The target was a protease complex subunit PrcB family protein from Flavobacterium, possibly a single domain of it.

Target sequence: MKQIITILSILLLLTSCSNDEQEETAVTFSVIAQDDQFNGDYNNPKINLVINNEAEWNTLKEKMSSYSVSTLKETEIDFTKYQIIAVFDEIRMSSGYSIEVTKVAENEHNRFVQIENFNPGGLSSIITQPFQIIKVSRSAKTVVFQQ

Starting nanobody (VHH), numbered sequentially along the chain: QVQLVESGGGLVQAGDSLRLSCAASGRTFSDYMMGWFRQALGKEREFVAVIFARSGSTYYTDSVKGRFTISRDNAKNTVYLQMNSLKPEDTAVYYCARFDEPDPKGRYFLDVGLYWGQGTQVTVSS

This is the structural model for those sequences.
Amino acid sequence: MKQIITILSILLLLTSCSNDEQEETAVTFSVIAQDDQFNGDYNNPKINLVINNEAEWNTLKEKMSSYSVSTLKETEIDFTKYQIIAVFDEIRMSSGYSIEVTKVAENEHNRFVQIENFNPGGLSSIITQPFQIIKVSRSAKTVVFQQ
Amino acid sequence: QVQLVESGGGLVQAGDSLRLSCAASGRTFSDYMMGWFRQALGKEREFVAVIFARSGSTYYTDSVKGRFTISRDNAKNTVYLQMNSLKPEDTAVYYCARFDEPDPKGRYFLDVGLYWGQGTQVTVSS
Repeated sequence: MKQIITILSILLLLTSCSNDEQEETAVTFSVIAQDDQFNGDYNNPKINLVINNEAEWNTLKEKMSSYSVSTLKETEIDFTKYQIIAVFDEIRMSSGYSIEVTKVAENEHNRFVQIENFNPGGLSSIITQPFQIIKVSRSAKTVVFQQ
Repeated sequence: QVQLVESGGGLVQAGDSLRLSCAASGRTFSDYMMGWFRQALGKEREFVAVIFARSGSTYYTDSVKGRFTISRDNAKNTVYLQMNSLKPEDTAVYYCARFDEPDPKGRYFLDVGLYWGQGTQVTVSS
């Protein structure tokens, strides 16, 4: 009896590893900022962030230049209702790059965030860091970034 | 007015190393982002490397990543470019540059408003 239960537990773990095949439901989101100038020190890494509370949000805003803060469509977020997702490209040596979330979807266990980088051809030789910040409904699901 | 004087160029063989130096005059050197550019015969001047003033972060054009290293010594008002594993396609006049203040959005332009040195020739024979 114990060995059968152990085998069933292993099988359940194996079926959990195929979460990617579960049906996904689209999740709406709104864009709070999208720009290519995040801060003036150019020391922010290429990273994807999930921000679930005011302290984390304030930490991100403190990194932003006064210009990039001015691009925020919302500066105060109710984290009892929402979470913030921020995506950052690498530092680029030209204009014409962008990064954006193109889709948010979720299943029982995961929220999937699809990220795309765009380069239609840089026309200006400037130093940039493309980024996007979105607001989405609060969730306890594990966020999985797809690029 | 800032003056920039490059040195350390020369004729070398493929696979060799060179170290370029750029001596800067003027006050507040430590406040400015610095860079190296190069211009091959018949081509536009192109970005090679930058080093940011406060963060010390460095960025490189793809063709030199892992081979070239930019550094600075603020006490000596000097910027360096260590060039390893040199290739014939690295042959160019190398220019030191000091960046101007960023625009109101915090942008740094790589091709306008820079202060340039006179350049130093690097020739890499096959």

All structures were computed rather than measured, and each change in binding reflects how a model judged that variant's predicted interface.

## Trial 1

Per the model, binding after mutating the nanobody's Lys105 to Arg, in CDR3, moved neither up nor down. Lysine had packed against target Tyr67. Arginine kept that contact and added a hydrogen bond to Tyr67 and a salt bridge to target Asp35. The extra polar contacts brought no clear benefit, and the starting design remained the current lead.

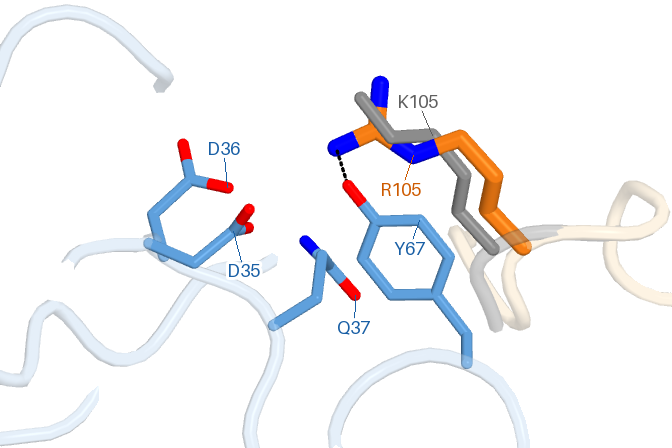
Lys105 to Arg near target Asp35, Asp36, Gln37 and Tyr67, with the old side chain gray, the new one orange and target residues blue. Throughout, dashed lines are the polar contacts of just the one model drawn; only those that persist from model to model count as bonds in the text.

## Trial 2

With Tyr59 to Val in CDR2 and Pro104 to Trp in CDR3, predicted binding was stronger than for the current lead. Valine preserved the tyrosine's packing on target Ile91 and Met93 but gave up its hydrogen bond to the backbone of target Tyr42. Pro104 had made no lasting contact, whereas tryptophan lay against target Tyr67. That aromatic pairing may have helped, though neither mutation was tested alone. Both were carried forward.

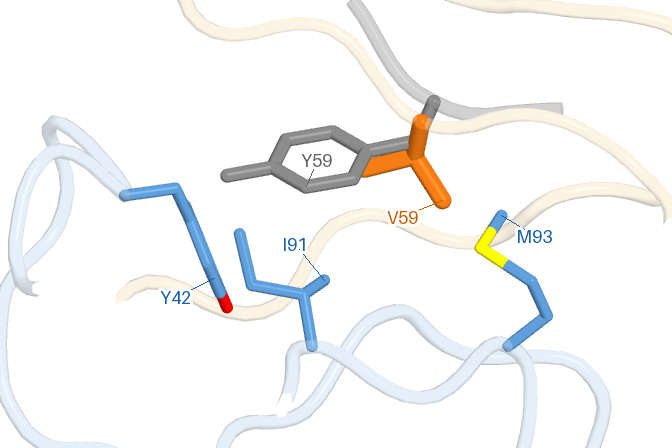
Tyr59 to Val beside target Tyr42, Ile91 and Met93.

## Trial 3

Our model estimated that Tyr108 to Phe with Leu110 to Gln, both in CDR3, greatly diminished binding. No reliable pose emerged. Tyr108 had packed on target Tyr42 and Ile127, Leu110 on target Met93, Ser125 and Ile127, and their backbones had hydrogen-bonded to Ile127 and Ser125 respectively. A polar amide probably suited this greasy patch poorly, although the lost tyrosine hydroxyl could also have mattered. Both were dropped.

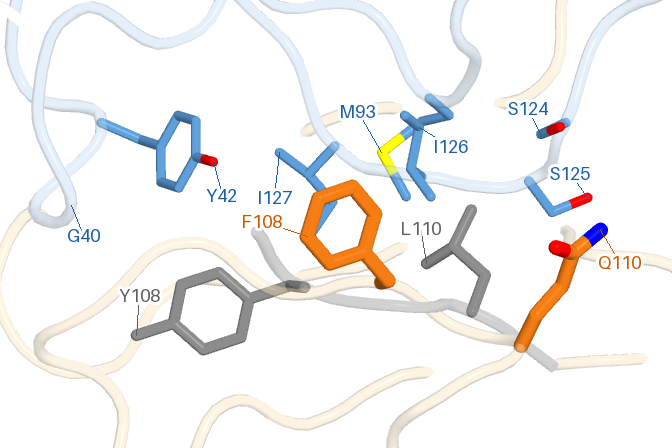
Tyr108 to Phe and Leu110 to Gln near target Tyr42, Met93 and Ser125 to Ile127.

## Trial 4

One would expect the Asp111 to Tyr variant, altered in CDR3, to bind far more weakly than the current lead. Aspartate had rested against target Ser125. Tyrosine reached target Met93, Ser125 and Ile127, but the pose shifted. Binder Trp104 and Lys105 left target Tyr67, and binder Asp62 approached the like-charged target Glu90. The local gains apparently did not repay the wider disruption, so Asp111 stayed.

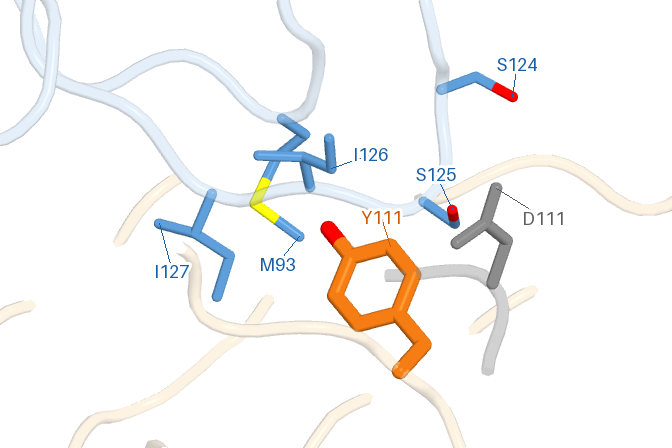
Asp111 to Tyr near target Met93 and Ser124 to Ile127, with the old binder laid onto the new pose.

## Trial 5

Modelled binding after Asp111 to Gln moved sharply downward. Glutamine lost the contact with target Ser125 and found no stable replacement. So small a contact hardly explained the loss; the short, charged aspartate may have helped shape CDR3. The current lead was unchanged.

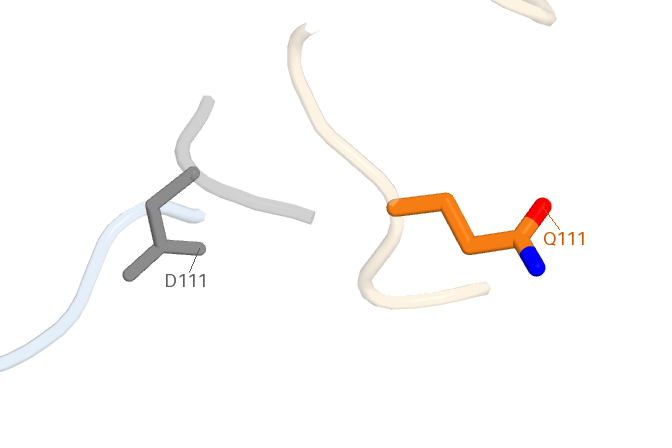
Asp111 to Gln, with the old binder laid onto the new pose.

## Trial 6

With Ser57 to Thr in CDR2 and Lys105 to Gln in place, predicted binding was about the same as for the current lead. Threonine kept serine's hydrogen bond to the backbone of target Tyr42 and added packing on that residue. Glutamine leaned on target Tyr67 as lysine had. The existing interactions survived, which fit the level result, and neither mutation was adopted.

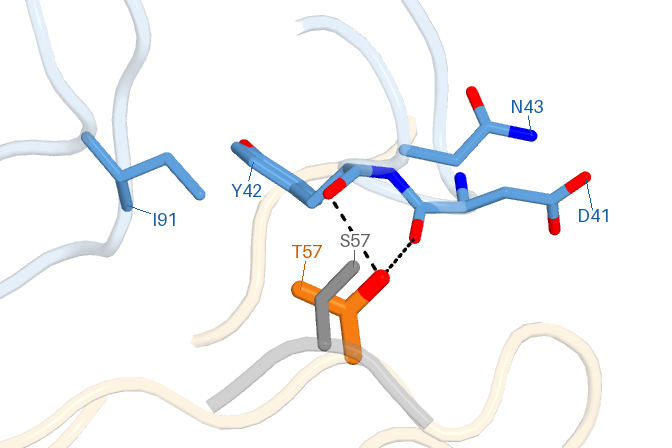
Ser57 to Thr beside target Asp41, Tyr42, Asn43 and Ile91.

## Trial 7

The model estimated that Ser55 to Lys, in CDR2, together with Leu110 to Gln severely diminished binding. It could not place the variant with confidence. Ser55 had sat against target Asp41 and hydrogen-bonded to its backbone, a role a long lysine might fill badly. Gln110 had now appeared in two large losses, casting suspicion on removing leucine from target Met93 and Ile127 without isolating that cause. Both were discarded.

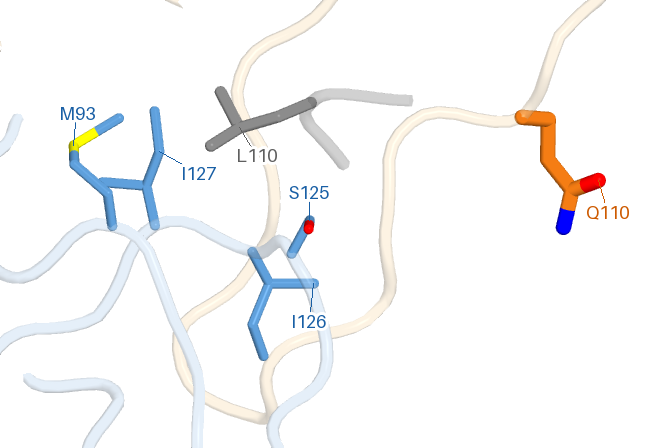
Leu110 to Gln near target Met93 and Ser125 to Ile127, with the variant laid onto the earlier design's pose.

## Trial 8

A variant with Trp104 to Phe, Gly106 to His and Asp111 to Ser, all in CDR3, would be expected to bind much more weakly than the current lead. Trp104 had packed on target Tyr67, Gly106 had grazed target Gln37 and Tyr42, and Asp111 had met target Ser125. None of the replacements held a persistent contact. Earlier results made Asp111 a suspect, but any of the three could have contributed, and none was kept.

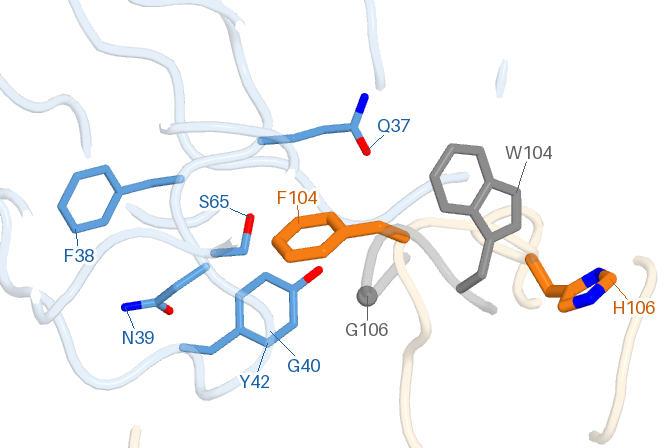
Gly106 to His and Trp104 to Phe near target Gln37 to Gly40, Tyr42 and Ser65, with the old binder laid onto the new pose.

## Trial 9

Per the model, binding after Ser57 to Leu, Gly106 to Ser and Tyr108 to Glu fell steeply. The pose became unreliable. Leucine lacked the hydroxyl with which serine or threonine could bond to the backbone of target Tyr42, and serine would have restricted the flexible glycine position. Glutamate put a charge where an aromatic ring had met target Tyr42 and Ile127. These possible causes could not be separated, and the current lead stood.

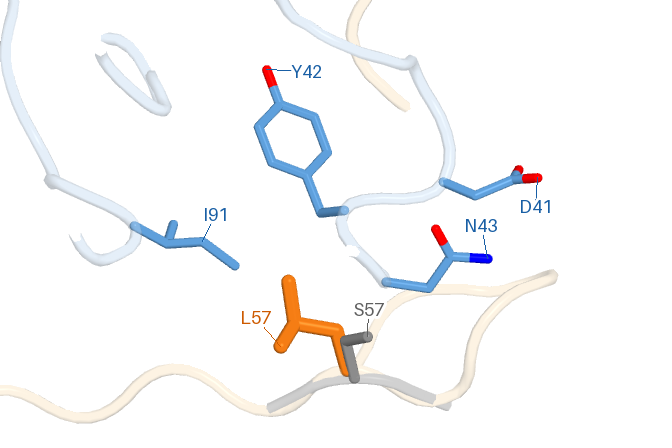
Ser57 to Leu near target Asp41 to Asn43 and Ile91, with the variant laid onto the earlier design's pose.

## Trial 10

With Phe109 to Ser in CDR3, computed binding was stronger than for the current lead. Phenylalanine had packed on target Ile126, while serine only brushed it and Ser125. Binder Tyr108 also lost packing, but binder Lys105 gained salt bridges to target Asp35 and Asp36. The smaller residue may have let the loop settle toward that acidic pair. This variant became the current lead.

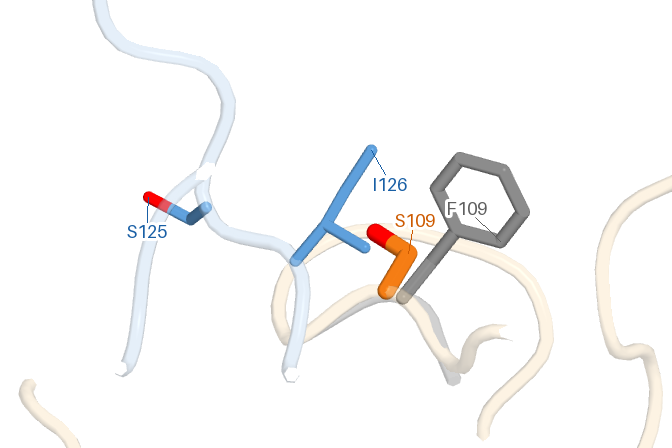
Phe109 to Ser beside target Ser125 and Ile126.

## Trial 11

Our model estimated that Lys105 to Arg with Ser109 to Arg diminished binding. Arg105 retained the salt bridges to target Asp35 and Asp36 and added hydrogen bonds to target Gln37 and Tyr67. Arg109 restored packing on target Ile126. The richer contacts did not explain the decline. Since Arg105 alone had been neutral in an earlier background, renewed bulk at 109 seemed the likelier cause. Neither was retained.

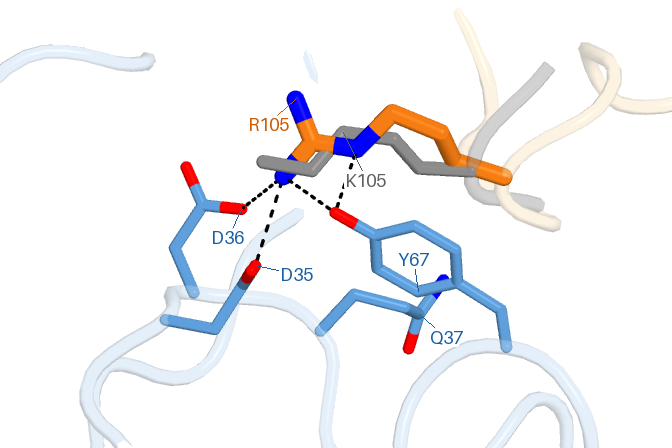
Lys105 to Arg near target Asp35, Asp36, Gln37 and Tyr67.

## Trial 12

One would expect the variant with Met33 to Val in CDR1, Arg54 to Lys in CDR2 and Asp100 to Gly in CDR3 to bind more tightly than the current lead. Valine gave up methionine's contact with target Ile127, and lysine only skimmed target Asp41, where arginine had formed a salt bridge. Position 100 had no lasting contact before or after. However, binder Val50 and Phe99 now packed on Ile127, and binder Leu110 reached target Ile126. This hydrophobic repacking may have driven the gain, though no single mutation could be credited. All three were carried forward.

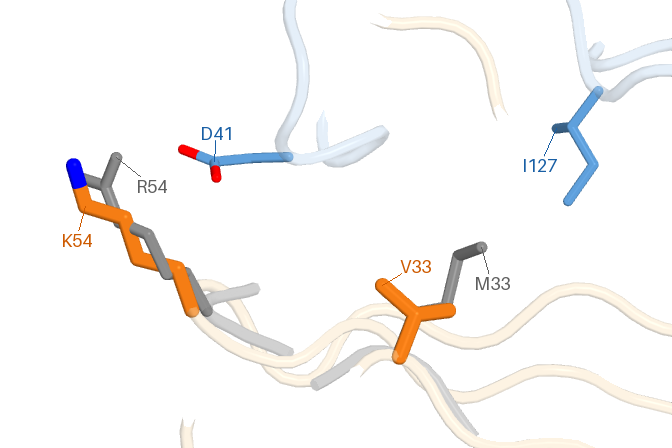
Arg54 to Lys and Met33 to Val near target Asp41 and Ile127.

## Trial 13

Modelled binding after Gly106 to Phe moved downward. In the current lead, the glycine backbone hydrogen-bonded to target Gln37. Phenylalanine packed on target Tyr67 instead, and binder Leu110 lost touch with target Ile126. Adding a side chain here probably disturbed the loop's path, so glycine stayed.

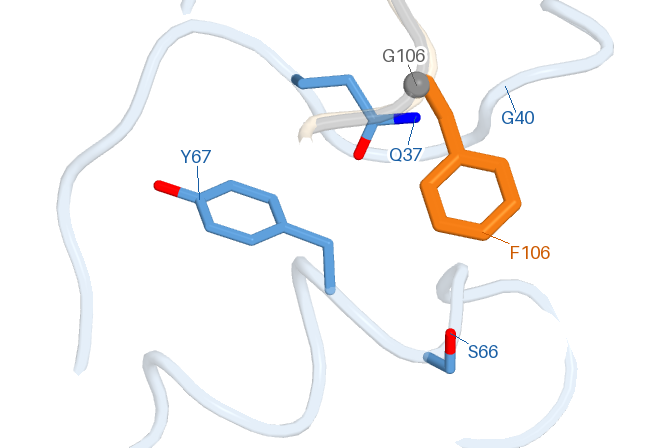
Gly106 to Phe near target Gln37, Gly40, Ser66 and Tyr67.

## Trial 14

With Lys54 to Arg and Gly106 to Leu in place, predicted binding was far weaker than for the current lead. No dependable pose was found. Lys54 had only grazed target Asp41, and earlier leads had accommodated arginine there. Suspicion therefore fell mainly on replacing Gly106, with its backbone bond to target Gln37. Both mutations were set aside.

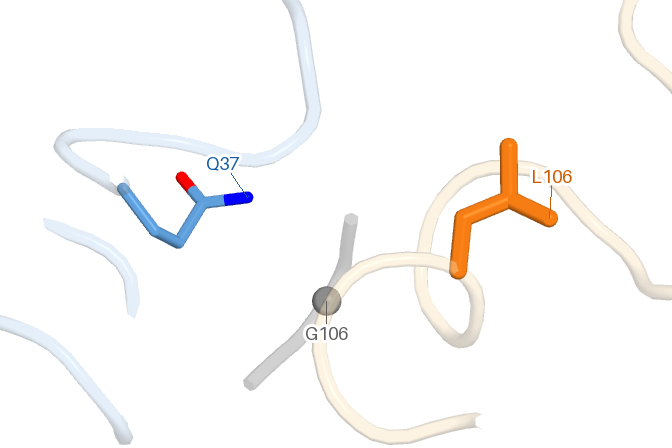
Gly106 to Leu beside target Gln37, with the variant laid onto the earlier design's pose.

## Trial 15

The model estimated that Tyr108 to Gly, Ser109 to Asn and Asp111 to Glu greatly diminished binding. The docking arrangement was left uncertain. Glycine removed the ring that had packed on target Tyr42 and may have loosened the backbone pairing with target Ile127. Ser109 and Asp111 had both touched target Ser125 only lightly. Keeping the negative charge at 111 did not rescue this combination, and the current lead held.

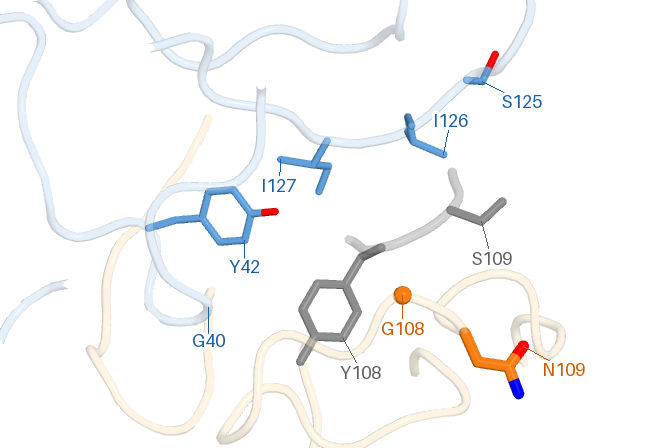
Tyr108 to Gly and Ser109 to Asn near target Gly40, Tyr42 and Ser125 to Ile127, with the variant laid onto the earlier design's pose.

## Trial 16

The variant with Phe52 to Arg, in CDR2, and Leu110 to Val would be expected to bind far more weakly than the current lead. Phe52 had spanned target Tyr42 and Ile127. Arginine left Ile127 for target Gly40, while binder Ser55 and Ser57 lost their hydrogen bonds to the target backbone. The shorter valine kept the backbone bond to target Ser125 but no longer reached target Met93 or Ile126. Both mutations thinned the hydrophobic packing, a plausible cause, and were dropped.

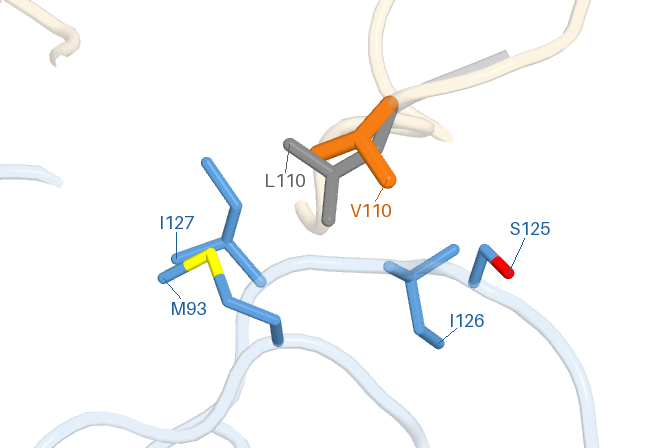
Leu110 to Val near target Met93 and Ser125 to Ile127.

## Trial 17

Per the model, binding after Phe52 to Trp and Phe99 to Val declined. Tryptophan kept the contacts with target Tyr42 and Ile127 and added Asp41. Valine lost Phe99's packing on Ile127, and binder Val50 lost its contact there too. Poorer enclosure of that isoleucine may have outweighed the larger ring's reach. Both phenylalanines stayed.

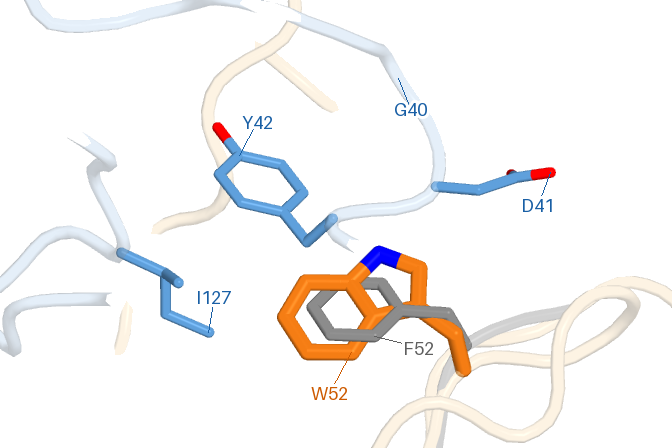
Phe52 to Trp near target Gly40, Asp41, Tyr42 and Ile127.

## Trial 18

With Lys54 to Ser in place, predicted binding was about the same as for the current lead. Both side chains made only glancing contact with target Asp41, suggesting that positive charge here added little. Lys54 was retained.

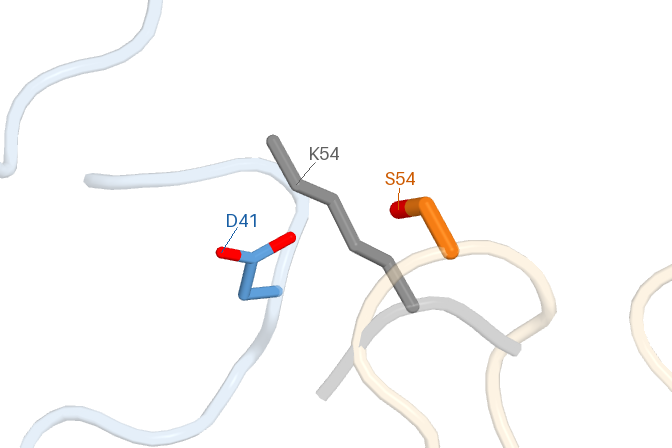
Lys54 to Ser beside target Asp41.

## Final design and what the target wants

The best design came from trial 12 and had accumulated Met33 to Val, Arg54 to Lys, Tyr59 to Val, Asp100 to Gly, Pro104 to Trp and Phe109 to Ser. It was predicted to bind far better than the starting nanobody, with a confidently modelled interface.

Final sequence: QVQLVESGGGLVQAGDSLRLSCAASGRTFSDYVMGWFRQALGKEREFVAVIFAKSGSTVYTDSVKGRFTISRDNAKNTVYLQMNSLKPEDTAVYYCARFGEPDWKGRYSLDVGLYWGQGTQVTVSS

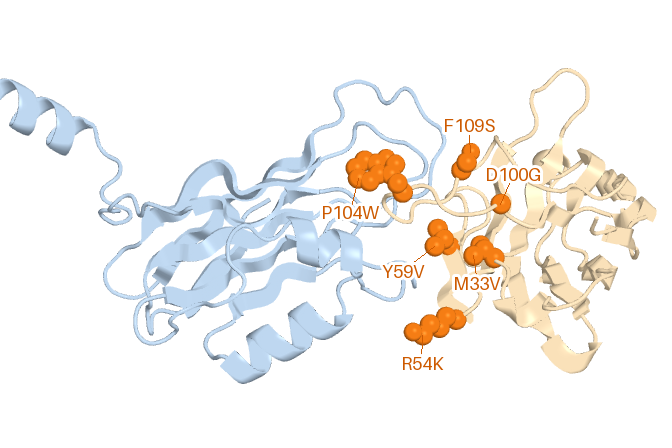
The final complex, with the target pale blue, the binder pale orange and side chains that differ from the start shown as orange spheres.

The predictions favored hydrophobic enclosure of target Ile127 by binder Val50, Phe52, Phe99 and Leu110. Binder Phe47 and Leu110 covered target Met93, and binder Val59 met target Ile91. Binder Tyr108 and Leu110 paired their backbones with target Ile127 and Ser125, while the rings of binder Phe52 and Tyr108 packed on target Tyr42.

Around this center, the predictions favored small hydroxyl residues at binder 55 and 57 for the backbone of target Asp41 and Tyr42. Tryptophan at binder 104 suited target Tyr67. Basic residues at binder 105 and 107 faced the acidic patch of target Asp35 and Asp36, although glutamine at 105 had been tolerated in an earlier lead. A small serine was favored at binder 109, and position 54 was permissive.

The predictions argued against replacing binder Gly106 or Asp111, each of which had a substitution that did harm on its own. With less certainty, because the mutations came in groups, they disfavored changing binder Tyr108 or Phe52, shrinking Phe99, and making Leu110 shorter or polar. Extra contacts alone were a poor guide when they came at the expense of the existing fit.